The target is a DUF4351 domain-containing protein from Faecalibacillus.

Target sequence: EGEVLGLEKGETIGIEKGKSDTLKEQLKVKLGTLSRPLENQLTNTSLEKLNELTLNIFNVTNEEDVLKIIN

Starting antibody Fv, numbered sequentially along each chain: VH: QVQLQESGPGLVKPSQTLSLTCSFSGFSFTDIFEPVGWIRQPSGKGLEWLAHILGDGYKRYNPSLKSRLTISKDTSKNQVSLKITSVTAADTAVYFCARIILAGGPIDDWGQGTLVTVSS VL: DIQMTQSTSSLSASVGDRVTITCRASQDINNNLSWYQQKPGKAVKLLIYYADKLQSGVPSRFSGSGSGTDYTLTISSLQQEDFATYFCLQIYSTPYTFGQGTKLEIK

Folding the sequences together gives this model.
Amino acid sequence: EGEVLGLEKGETIGIEKGKSDTLKEQLKVKLGTLSRPLENQLTNTSLEKLNELTLNIFNVTNEEDVLKIIN
Amino acid sequence: QVQLQESGPGLVKPSQTLSLTCSFSGFSFTDIFEPVGWIRQPSGKGLEWLAHILGDGYKRYNPSLKSRLTISKDTSKNQVSLKITSVTAADTAVYFCARIILAGGPIDDWGQGTLVTVSS
Amino acid sequence: DIQMTQSTSSLSASVGDRVTITCRASQDINNNLSWYQQKPGKAVKLLIYYADKLQSGVPSRFSGSGSGTDYTLTISSLQQEDFATYFCLQIYSTPYTFGQGTKLEIK
Repeated sequence: EGEVLGLEKGETIGIEKGKSDTLKEQLKVKLGTLSRPLENQLTNTSLEKLNELTLNIFNVTNEEDVLKIIN
Repeated sequence: QVQLQESGPGLVKPSQTLSLTCSFSGFSFTDIFEPVGWIRQPSGKGLEWLAHILGDGYKRYNPSLKSRLTISKDTSKNQVSLKITSVTAADTAVYFCARIILAGGPIDDWGQGTLVTVSS
Repeated sequence: DIQMTQSTSSLSASVGDRVTITCRASQDINNNLSWYQQKPGKAVKLLIYYADKLQSGVPSRFSGSGSGTDYTLTISSLQQEDFATYFCLQIYSTPYTFGQGTKLEIK
């Protein structure tokens, strides 16, 4: 039972990492670069906030716009 | 080259569940910035966005219908499905599926639509 | 929810006329505004996206303008084939919402 719960937690972490990495790549394309502090913050951003960033990606023009969505 | 085609029951009785399927081709449903969604239009009335699903399975629903809607995908078949429970005459409409481009802003590819009538 | 208002439900005009159709958002939508043409029996056709960008294959007599909450579709010289219903759509935030449509009737 503990092993099953560990696998489910591992899958959730994997989904969050996958989405965080995809968003970092798209933001580097949109903004040219991505600061190390924001990269680190995206790594630690919840799936809920990552999903909101995905829906709003068109409206992001700078790092402050990203921070307004994920904070 | 992008094509979306709706299929549905045509006629549904009140209180039943309406099920719709969108089959599409000409694009890969793996890009999280290109959701597939559903829009409906009652006869002589305006258009209403119902729901969309992203390539990673993240879903969004119109809050006015959220408790009655379920959207799902089958990536291996290039299909997206919508269910609407407890239908009434107000659910009679033409139903469209469409590709939404989040990074570009428009809904740029629409199916031709399928009429669903809710009638006793 | 963001409400989109097209104040005119129908317009009559003659071939050659300049026609404007307006759409107002209940809040700033940052140019996330598209215009569509719908004809009976035909697929919905995208005309303008991001407020003022002309879709490929759409005649140049169509143009879009506006920002913030106020947006306009202009047909500079109306043609016979432009008889249709026109509506706007915002995709700034969910739920995505449409204007109610403006039916353009040619005299």

All structures and binding outcomes here are computed predictions, not measurements.

## Mutant 1: Leu102Tyr

Heavy-chain Leu102, in CDR-H3, rests against Thr54 and Leu55 on a target helix. The change Leu102Tyr is predicted to impair binding relative to the starting design, which remains the current lead. The model finds no reliable placement for the mutant, so its contacts are unknown. A rigid phenol ring may be too large for the space that leucine fills.

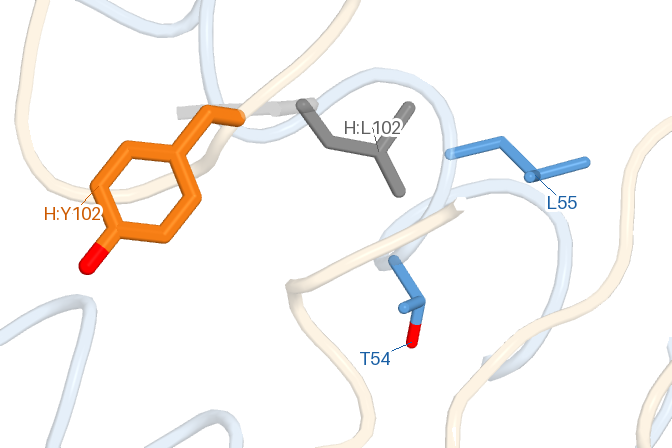
Heavy-chain Leu102Tyr beside target Thr54 and Leu55, with the old side chain gray, the new one orange and target residues blue. The close-ups each come from a single predicted structure, whose polar contacts are dashed; a bond that most other predictions lack is treated as absent in the text.

## Mutant 2: Leu102His and Asn30Ser

Heavy-chain Leu102His replaces the same leucine, while light-chain Asn30Ser shortens a residue that grazes target Asn59. The pair comes out behind in the prediction, with no dependable bound structure. A polar imidazole plausibly makes a poor partner for target Leu55, though the serine may share the blame.

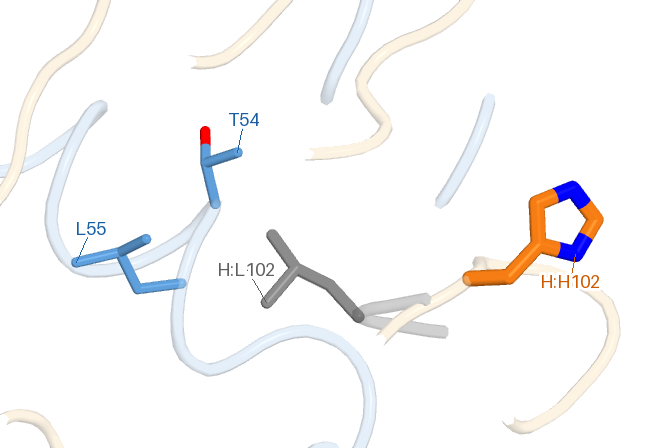
Heavy-chain Leu102His, laid onto the earlier design's pose, with target Thr54 and Leu55.

## Mutant 3: Asp56Glu and Ala103Ile

Heavy-chain Asp56 forms a salt bridge with target Lys19, and heavy-chain Ala103 just reaches target Ile57 and Phe58. Together, Asp56Glu and Ala103Ile are predicted to impair binding. The new contacts are uncertain. Glutamate may carry the charge too far for the bridge, or the β-branched isoleucine may crowd the loop.

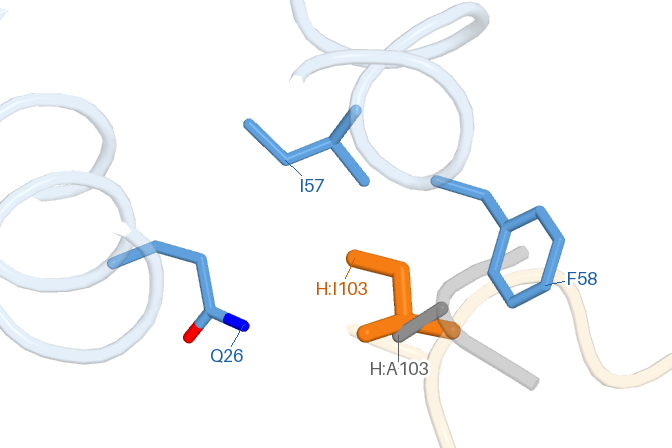
Heavy-chain Ala103Ile, overlaid on the earlier pose, with target Gln26, Ile57 and Phe58.

## Mutant 4: Gly104Tyr and Tyr92Ser

Heavy-chain Gly104Tyr adds a ring where glycine brushes target Phe58, and light-chain Tyr92Ser removes one that lies against target Asn59. The prediction puts this mutant behind the current lead and gives it no settled pose. Lost packing at Asn59 or new bulk in CDR-H3 could each be responsible.

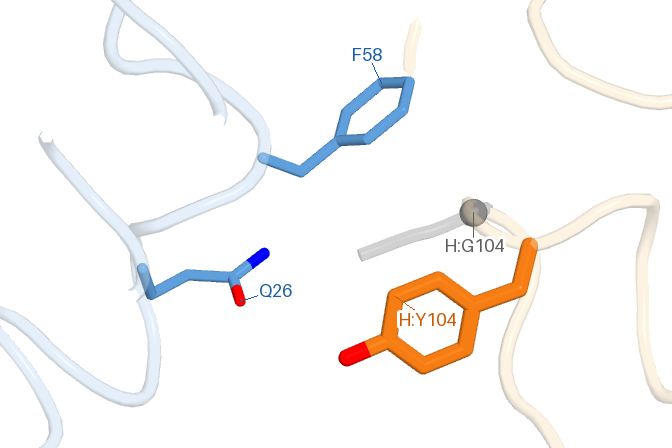
Heavy-chain Gly104Tyr, overlaid on the earlier pose, with target Gln26 and Phe58.

## Mutant 5: Gly104Asp

Heavy-chain Gly104Asp alters only the glycine at the edge of target Phe58. It is predicted to impair binding, and the complex cannot be modelled with confidence. A carboxylate may be unwelcome beside a phenyl ring, on a target whose sequence already carries a net negative charge.

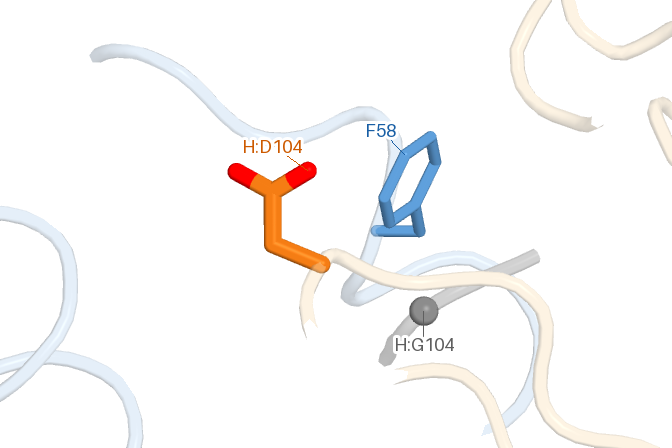
Heavy-chain Gly104Asp, laid onto the earlier pose, next to target Phe58.

## Mutant 6: Leu102Met

With heavy-chain Leu102Met, the side chain facing target Thr54 and Leu55 stays hydrophobic but loses its branch. The mutant comes out behind in the prediction and has no trustworthy pose. Hydrophobicity alone seems insufficient here, which suggests that leucine's compact shape matters.

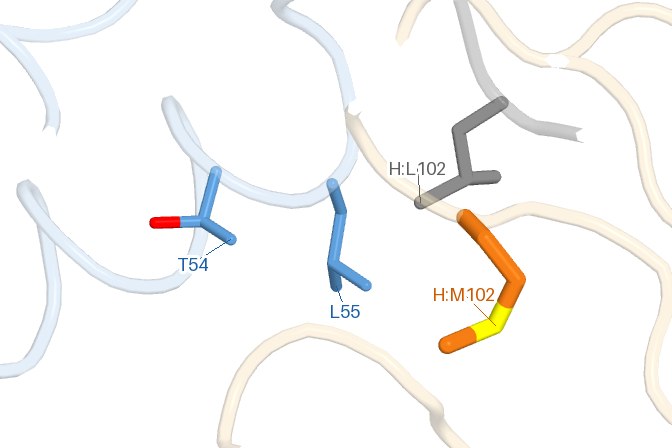
Heavy-chain Leu102Met beside target Thr54 and Leu55.

## Mutant 7: Gly104Lys and Tyr92Arg

Heavy-chain Gly104Lys replaces the glycine that skims target Phe58, and light-chain Tyr92Arg replaces the tyrosine lying against target Asn59. The combination is predicted to improve binding and becomes the current lead.

Lysine still only skims Phe58, and arginine takes over the packing against Asn59, so the contacts do not explain the gain. Added positive charge may suit the acidic target, in keeping with the result for Gly104Asp, but neither change can be credited alone.

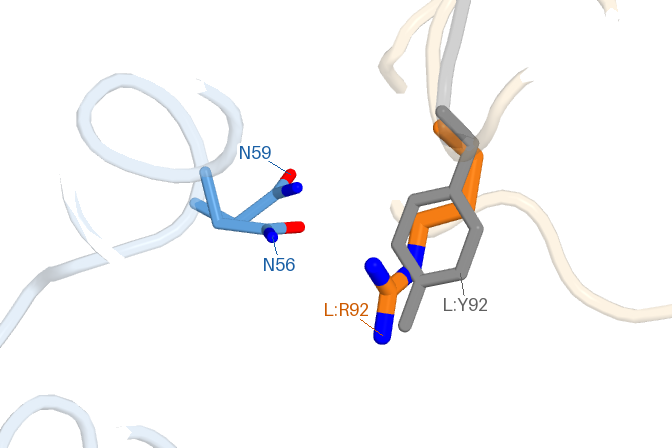
Light-chain Tyr92Arg with target Asn56 and Asn59.

## Mutant 8: Arg60Lys and Lys104Gly

Heavy-chain Arg60 makes a salt bridge with target Glu52 and also leans on target Leu55. Arg60Lys is combined with heavy-chain Lys104Gly, which restores glycine near target Phe58. This mutant falls far behind the current lead in the prediction, and no reliable complex emerges. Lysine keeps arginine's charge but lacks its reach and flat guanidinium group, so it may not serve both contacts. Losing the charge at position 104 may also contribute.

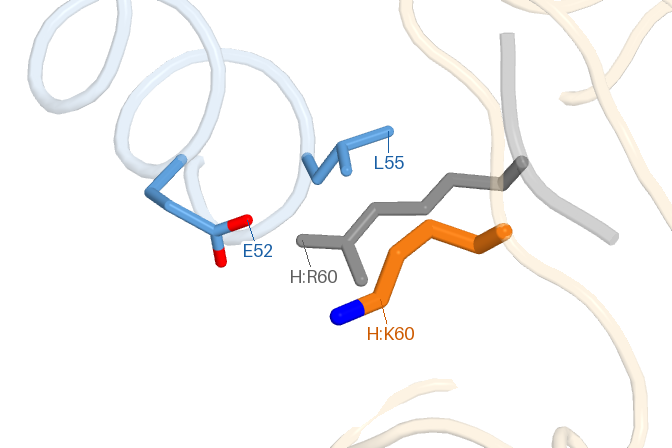
Heavy-chain Arg60Lys with target Glu52 and Leu55.

## Mutant 9: Ala103Leu

In the current lead, heavy-chain Ala103 makes only glancing contact with target Gln26, Lys30, Ile57 and Phe58. Ala103Leu comes out ahead in the prediction and is carried forward.

Leucine settles against Gln26 and Ile57, residues from two helical stretches of the target. As the only change, it earns the credit, probably by filling a hollow that a methyl group leaves open. Isoleucine in mutant 3 branches closer to the backbone, but it came with another change and in an earlier design, so the two cannot be compared cleanly.

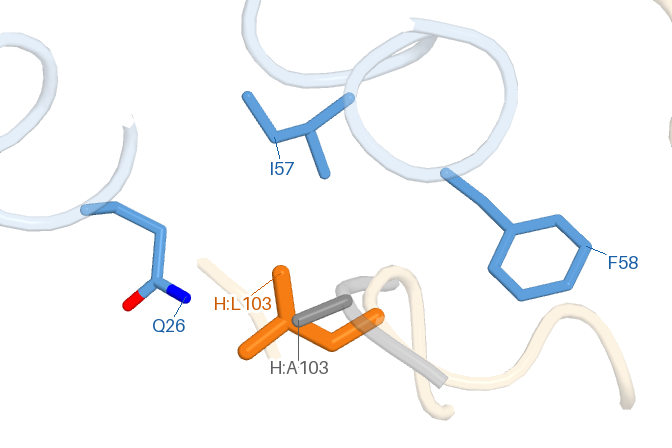
Heavy-chain Ala103Leu among target Gln26, Ile57 and Phe58.

## Mutant 10: Leu54Phe and Leu103Ala

Heavy-chain Leu54Phe enlarges a residue in light contact with target Lys19, Thr54 and Leu55, while heavy-chain Leu103Ala withdraws the leucine from target Gln26 and Ile57. The pair is predicted to impair binding severely, and its pose is unresolved. Reopening the hollow at position 103 is a likely cause, although the phenylalanine may add a penalty of its own.

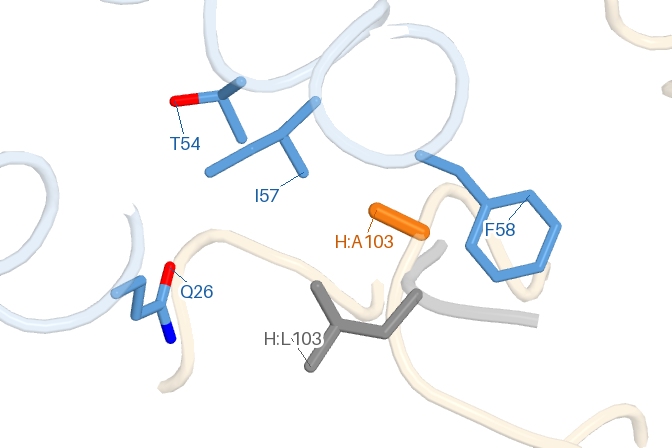
Heavy-chain Leu103Ala with target Gln26, Thr54, Ile57 and Phe58.

## Mutant 11: Tyr96Phe

Light-chain Tyr96 lies just within reach of target Leu55, and Tyr96Phe removes only its hydroxyl. In the prediction, the mutant comes out behind. Phenylalanine keeps no steady contact with the target, and new packing of light-chain Asn32 against target Phe58 does not compensate. The hydroxyl may complete the surface near Leu55 or help position the neighbouring loops.

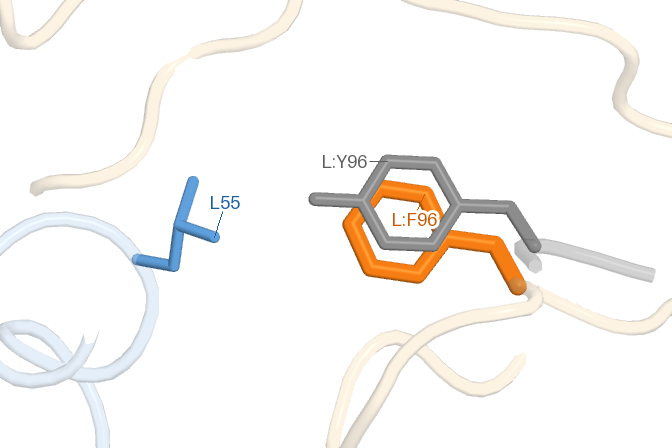
Light-chain Tyr96Phe near target Leu55.

## Mutant 12: Gly105Ser and Asn30Leu

Heavy-chain Gly105 grazes target Phe58, and light-chain Asn30 now hydrogen-bonds to target Asn59. Gly105Ser with Asn30Leu is predicted to impair binding greatly, leaving no credible bound arrangement. A leucine side chain cannot make a hydrogen bond, and serine may restrict a turn that relies on glycine. Their effects cannot be separated here.

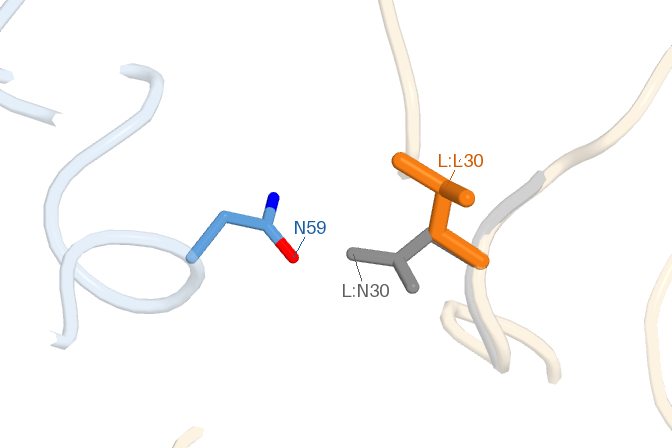
Light-chain Asn30Leu, overlaid on the earlier pose, with target Asn59.

## Mutant 13: Leu102Met beside Leu103

Heavy-chain Leu102 still rests on target Thr54 and Leu55, and Leu102Met is now made in the current lead. It comes out behind in the prediction, this time with a structure that can be read. Methionine retains Leu55, and its backbone hydrogen-bonds to the backbone of target Phe58, but the packing against Thr54 disappears. Leucine's fork apparently covers the two adjacent residues better than a flexible, unbranched chain does.

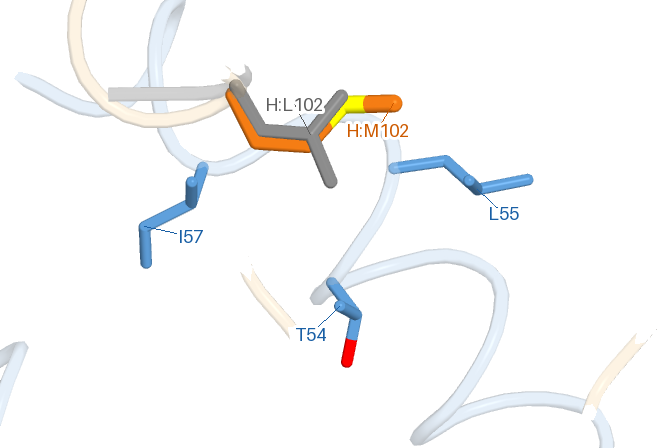
Heavy-chain Leu102Met with target Thr54, Leu55 and Ile57.

## Mutant 14: His52Phe

Heavy-chain His52, in CDR-H2, has only marginal contact with target Leu55. His52Phe is predicted to improve binding, and the mutant becomes the current lead.

The phenyl ring sits against Leu55, plausibly burying it better than the smaller, polar imidazole does. The contacts at target Phe58 shift as well: light-chain Asn32 and Ile91 gain packing there, while light-chain Tyr50 loses it. Part of the benefit may therefore come from a small reseating of the interface.

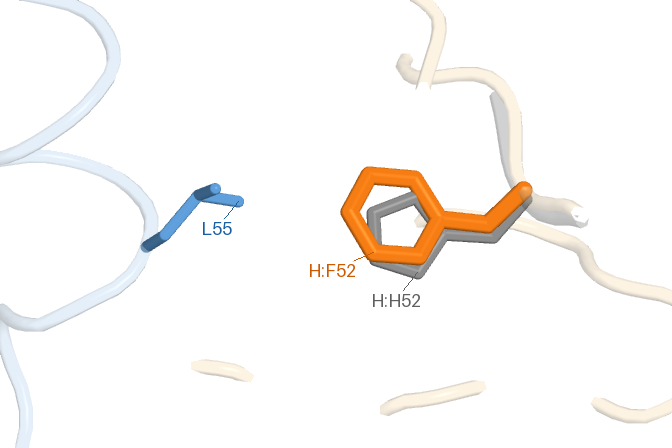
Heavy-chain His52Phe beside target Leu55.

## Mutant 15: Phe52Asn and Leu103Tyr

Heavy-chain Phe52Asn exchanges the ring on target Leu55 for a small amide, and heavy-chain Leu103Tyr enlarges the residue that meets target Gln26 and Ile57. The prediction places this mutant far behind, without a dependable pose. Asparagine probably leaves Leu55 poorly covered, and tyrosine may overfill the hollow that accepts leucine. Either could account for the loss.

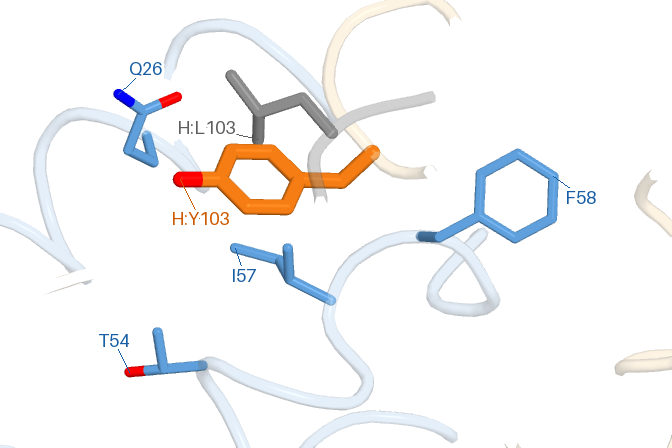
Heavy-chain Leu103Tyr with target Gln26, Thr54, Ile57 and Phe58.

## Mutant 16: Leu54Phe and Asn32Phe

Heavy-chain Leu54 brushes target Lys19, Thr54 and Leu55, while light-chain Asn32 lies against target Phe58 and hydrogen-bonds to target Asn59. Leu54Phe and Asn32Phe together are predicted to impair binding.

Both rings find partners, heavy-chain Phe54 against Thr54 and Leu55, and light-chain Phe32 against Phe58 and Asn59. However, the hydrogen bond is gone, and heavy-chain Arg60 no longer leans on Leu55. The added packing seems to be worth less than the interactions it displaces.

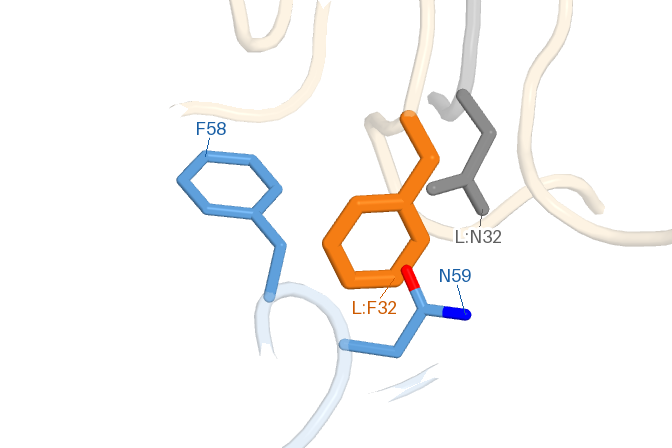
Light-chain Asn32Phe with target Phe58 and Asn59.

## Mutant 17: Pro106Val and Tyr50Met

Heavy-chain Pro106 has no persistent target contact, and light-chain Tyr50 now only grazes target Asn59. The mutant carrying Pro106Val and Tyr50Met comes out ahead in the prediction, and both changes are kept.

Methionine lies against target Phe58, restoring a contact that this position lost in mutant 14, while valine makes no steady contact. A flexible thioether may adapt to the aromatic ring more easily than tyrosine can, but replacing proline could also relax CDR-H3, so the credit remains with the pair.

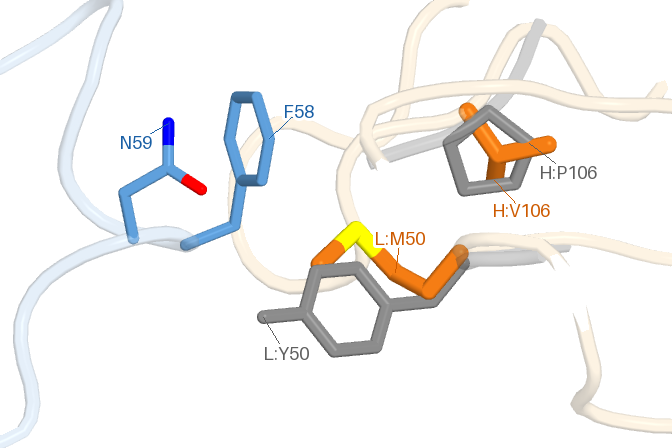
Light-chain Tyr50Met and heavy-chain Pro106Val with target Phe58 and Asn59.

## The resulting design

The best design overall is mutant 17: VH: QVQLQESGPGLVKPSQTLSLTCSFSGFSFTDIFEPVGWIRQPSGKGLEWLAFILGDGYKRYNPSLKSRLTISKDTSKNQVSLKITSVTAADTAVYFCARIILLKGVIDDWGQGTLVTVSS VL: DIQMTQSTSSLSASVGDRVTITCRASQDINNNLSWYQQKPGKAVKLLIYMADKLQSGVPSRFSGSGSGTDYTLTISSLQQEDFATYFCLQIRSTPYTFGQGTKLEIK

It carries heavy-chain His52Phe, Ala103Leu, Gly104Lys and Pro106Val, with light-chain Tyr50Met and Tyr92Arg. It comes out far ahead of the starting design in the prediction, and its interface is modelled with confidence.

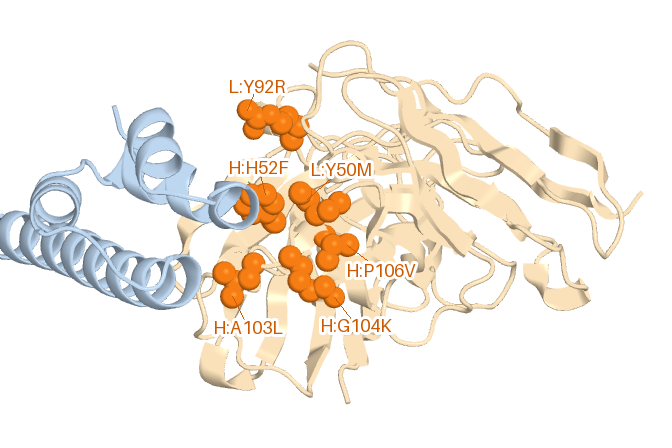
The whole final complex, with the target pale blue, the binder pale orange and the side chains that differ from the start as orange spheres.

## What the target asks of a binder

The predictions favor closely fitted nonpolar side chains over the helical surface around target Thr54, Leu55, Ile57 and Phe58. In the heavy chain, that means phenylalanine at 52 for Leu55, leucine at 102 for Thr54 and Leu55, and leucine at 103 to span Gln26 and Ile57. Heavy-chain Ile32 and Phe33 link this surface to the target helix bearing Thr22, and heavy-chain Tyr58 covers target Asn51 and Leu55, though no mutant tests these three. Light-chain Asn32, Met50 and Ile91 gather around target Phe58.

Around this core, the favored design keeps polar partners: heavy-chain Asp56 for target Lys19, heavy-chain Arg60 for target Glu52, and light-chain Asn32 for target Asn59. Basic residues at heavy-chain 104 and light-chain 92 are favored as a pair, and light-chain 96 does better with its tyrosine hydroxyl.

Single changes argue against tyrosine or methionine at heavy-chain 102 and aspartate at heavy-chain 104. Paired changes warn, less directly, against altering the salt-bridge residues, replacing light-chain Asn30 or heavy-chain Gly105, and placing aromatic rings at heavy-chain 54 or 103 or light-chain 32. The predictions tend to favor added bulk where it fills an open space and leaves the existing hydrogen bonds and salt bridges intact.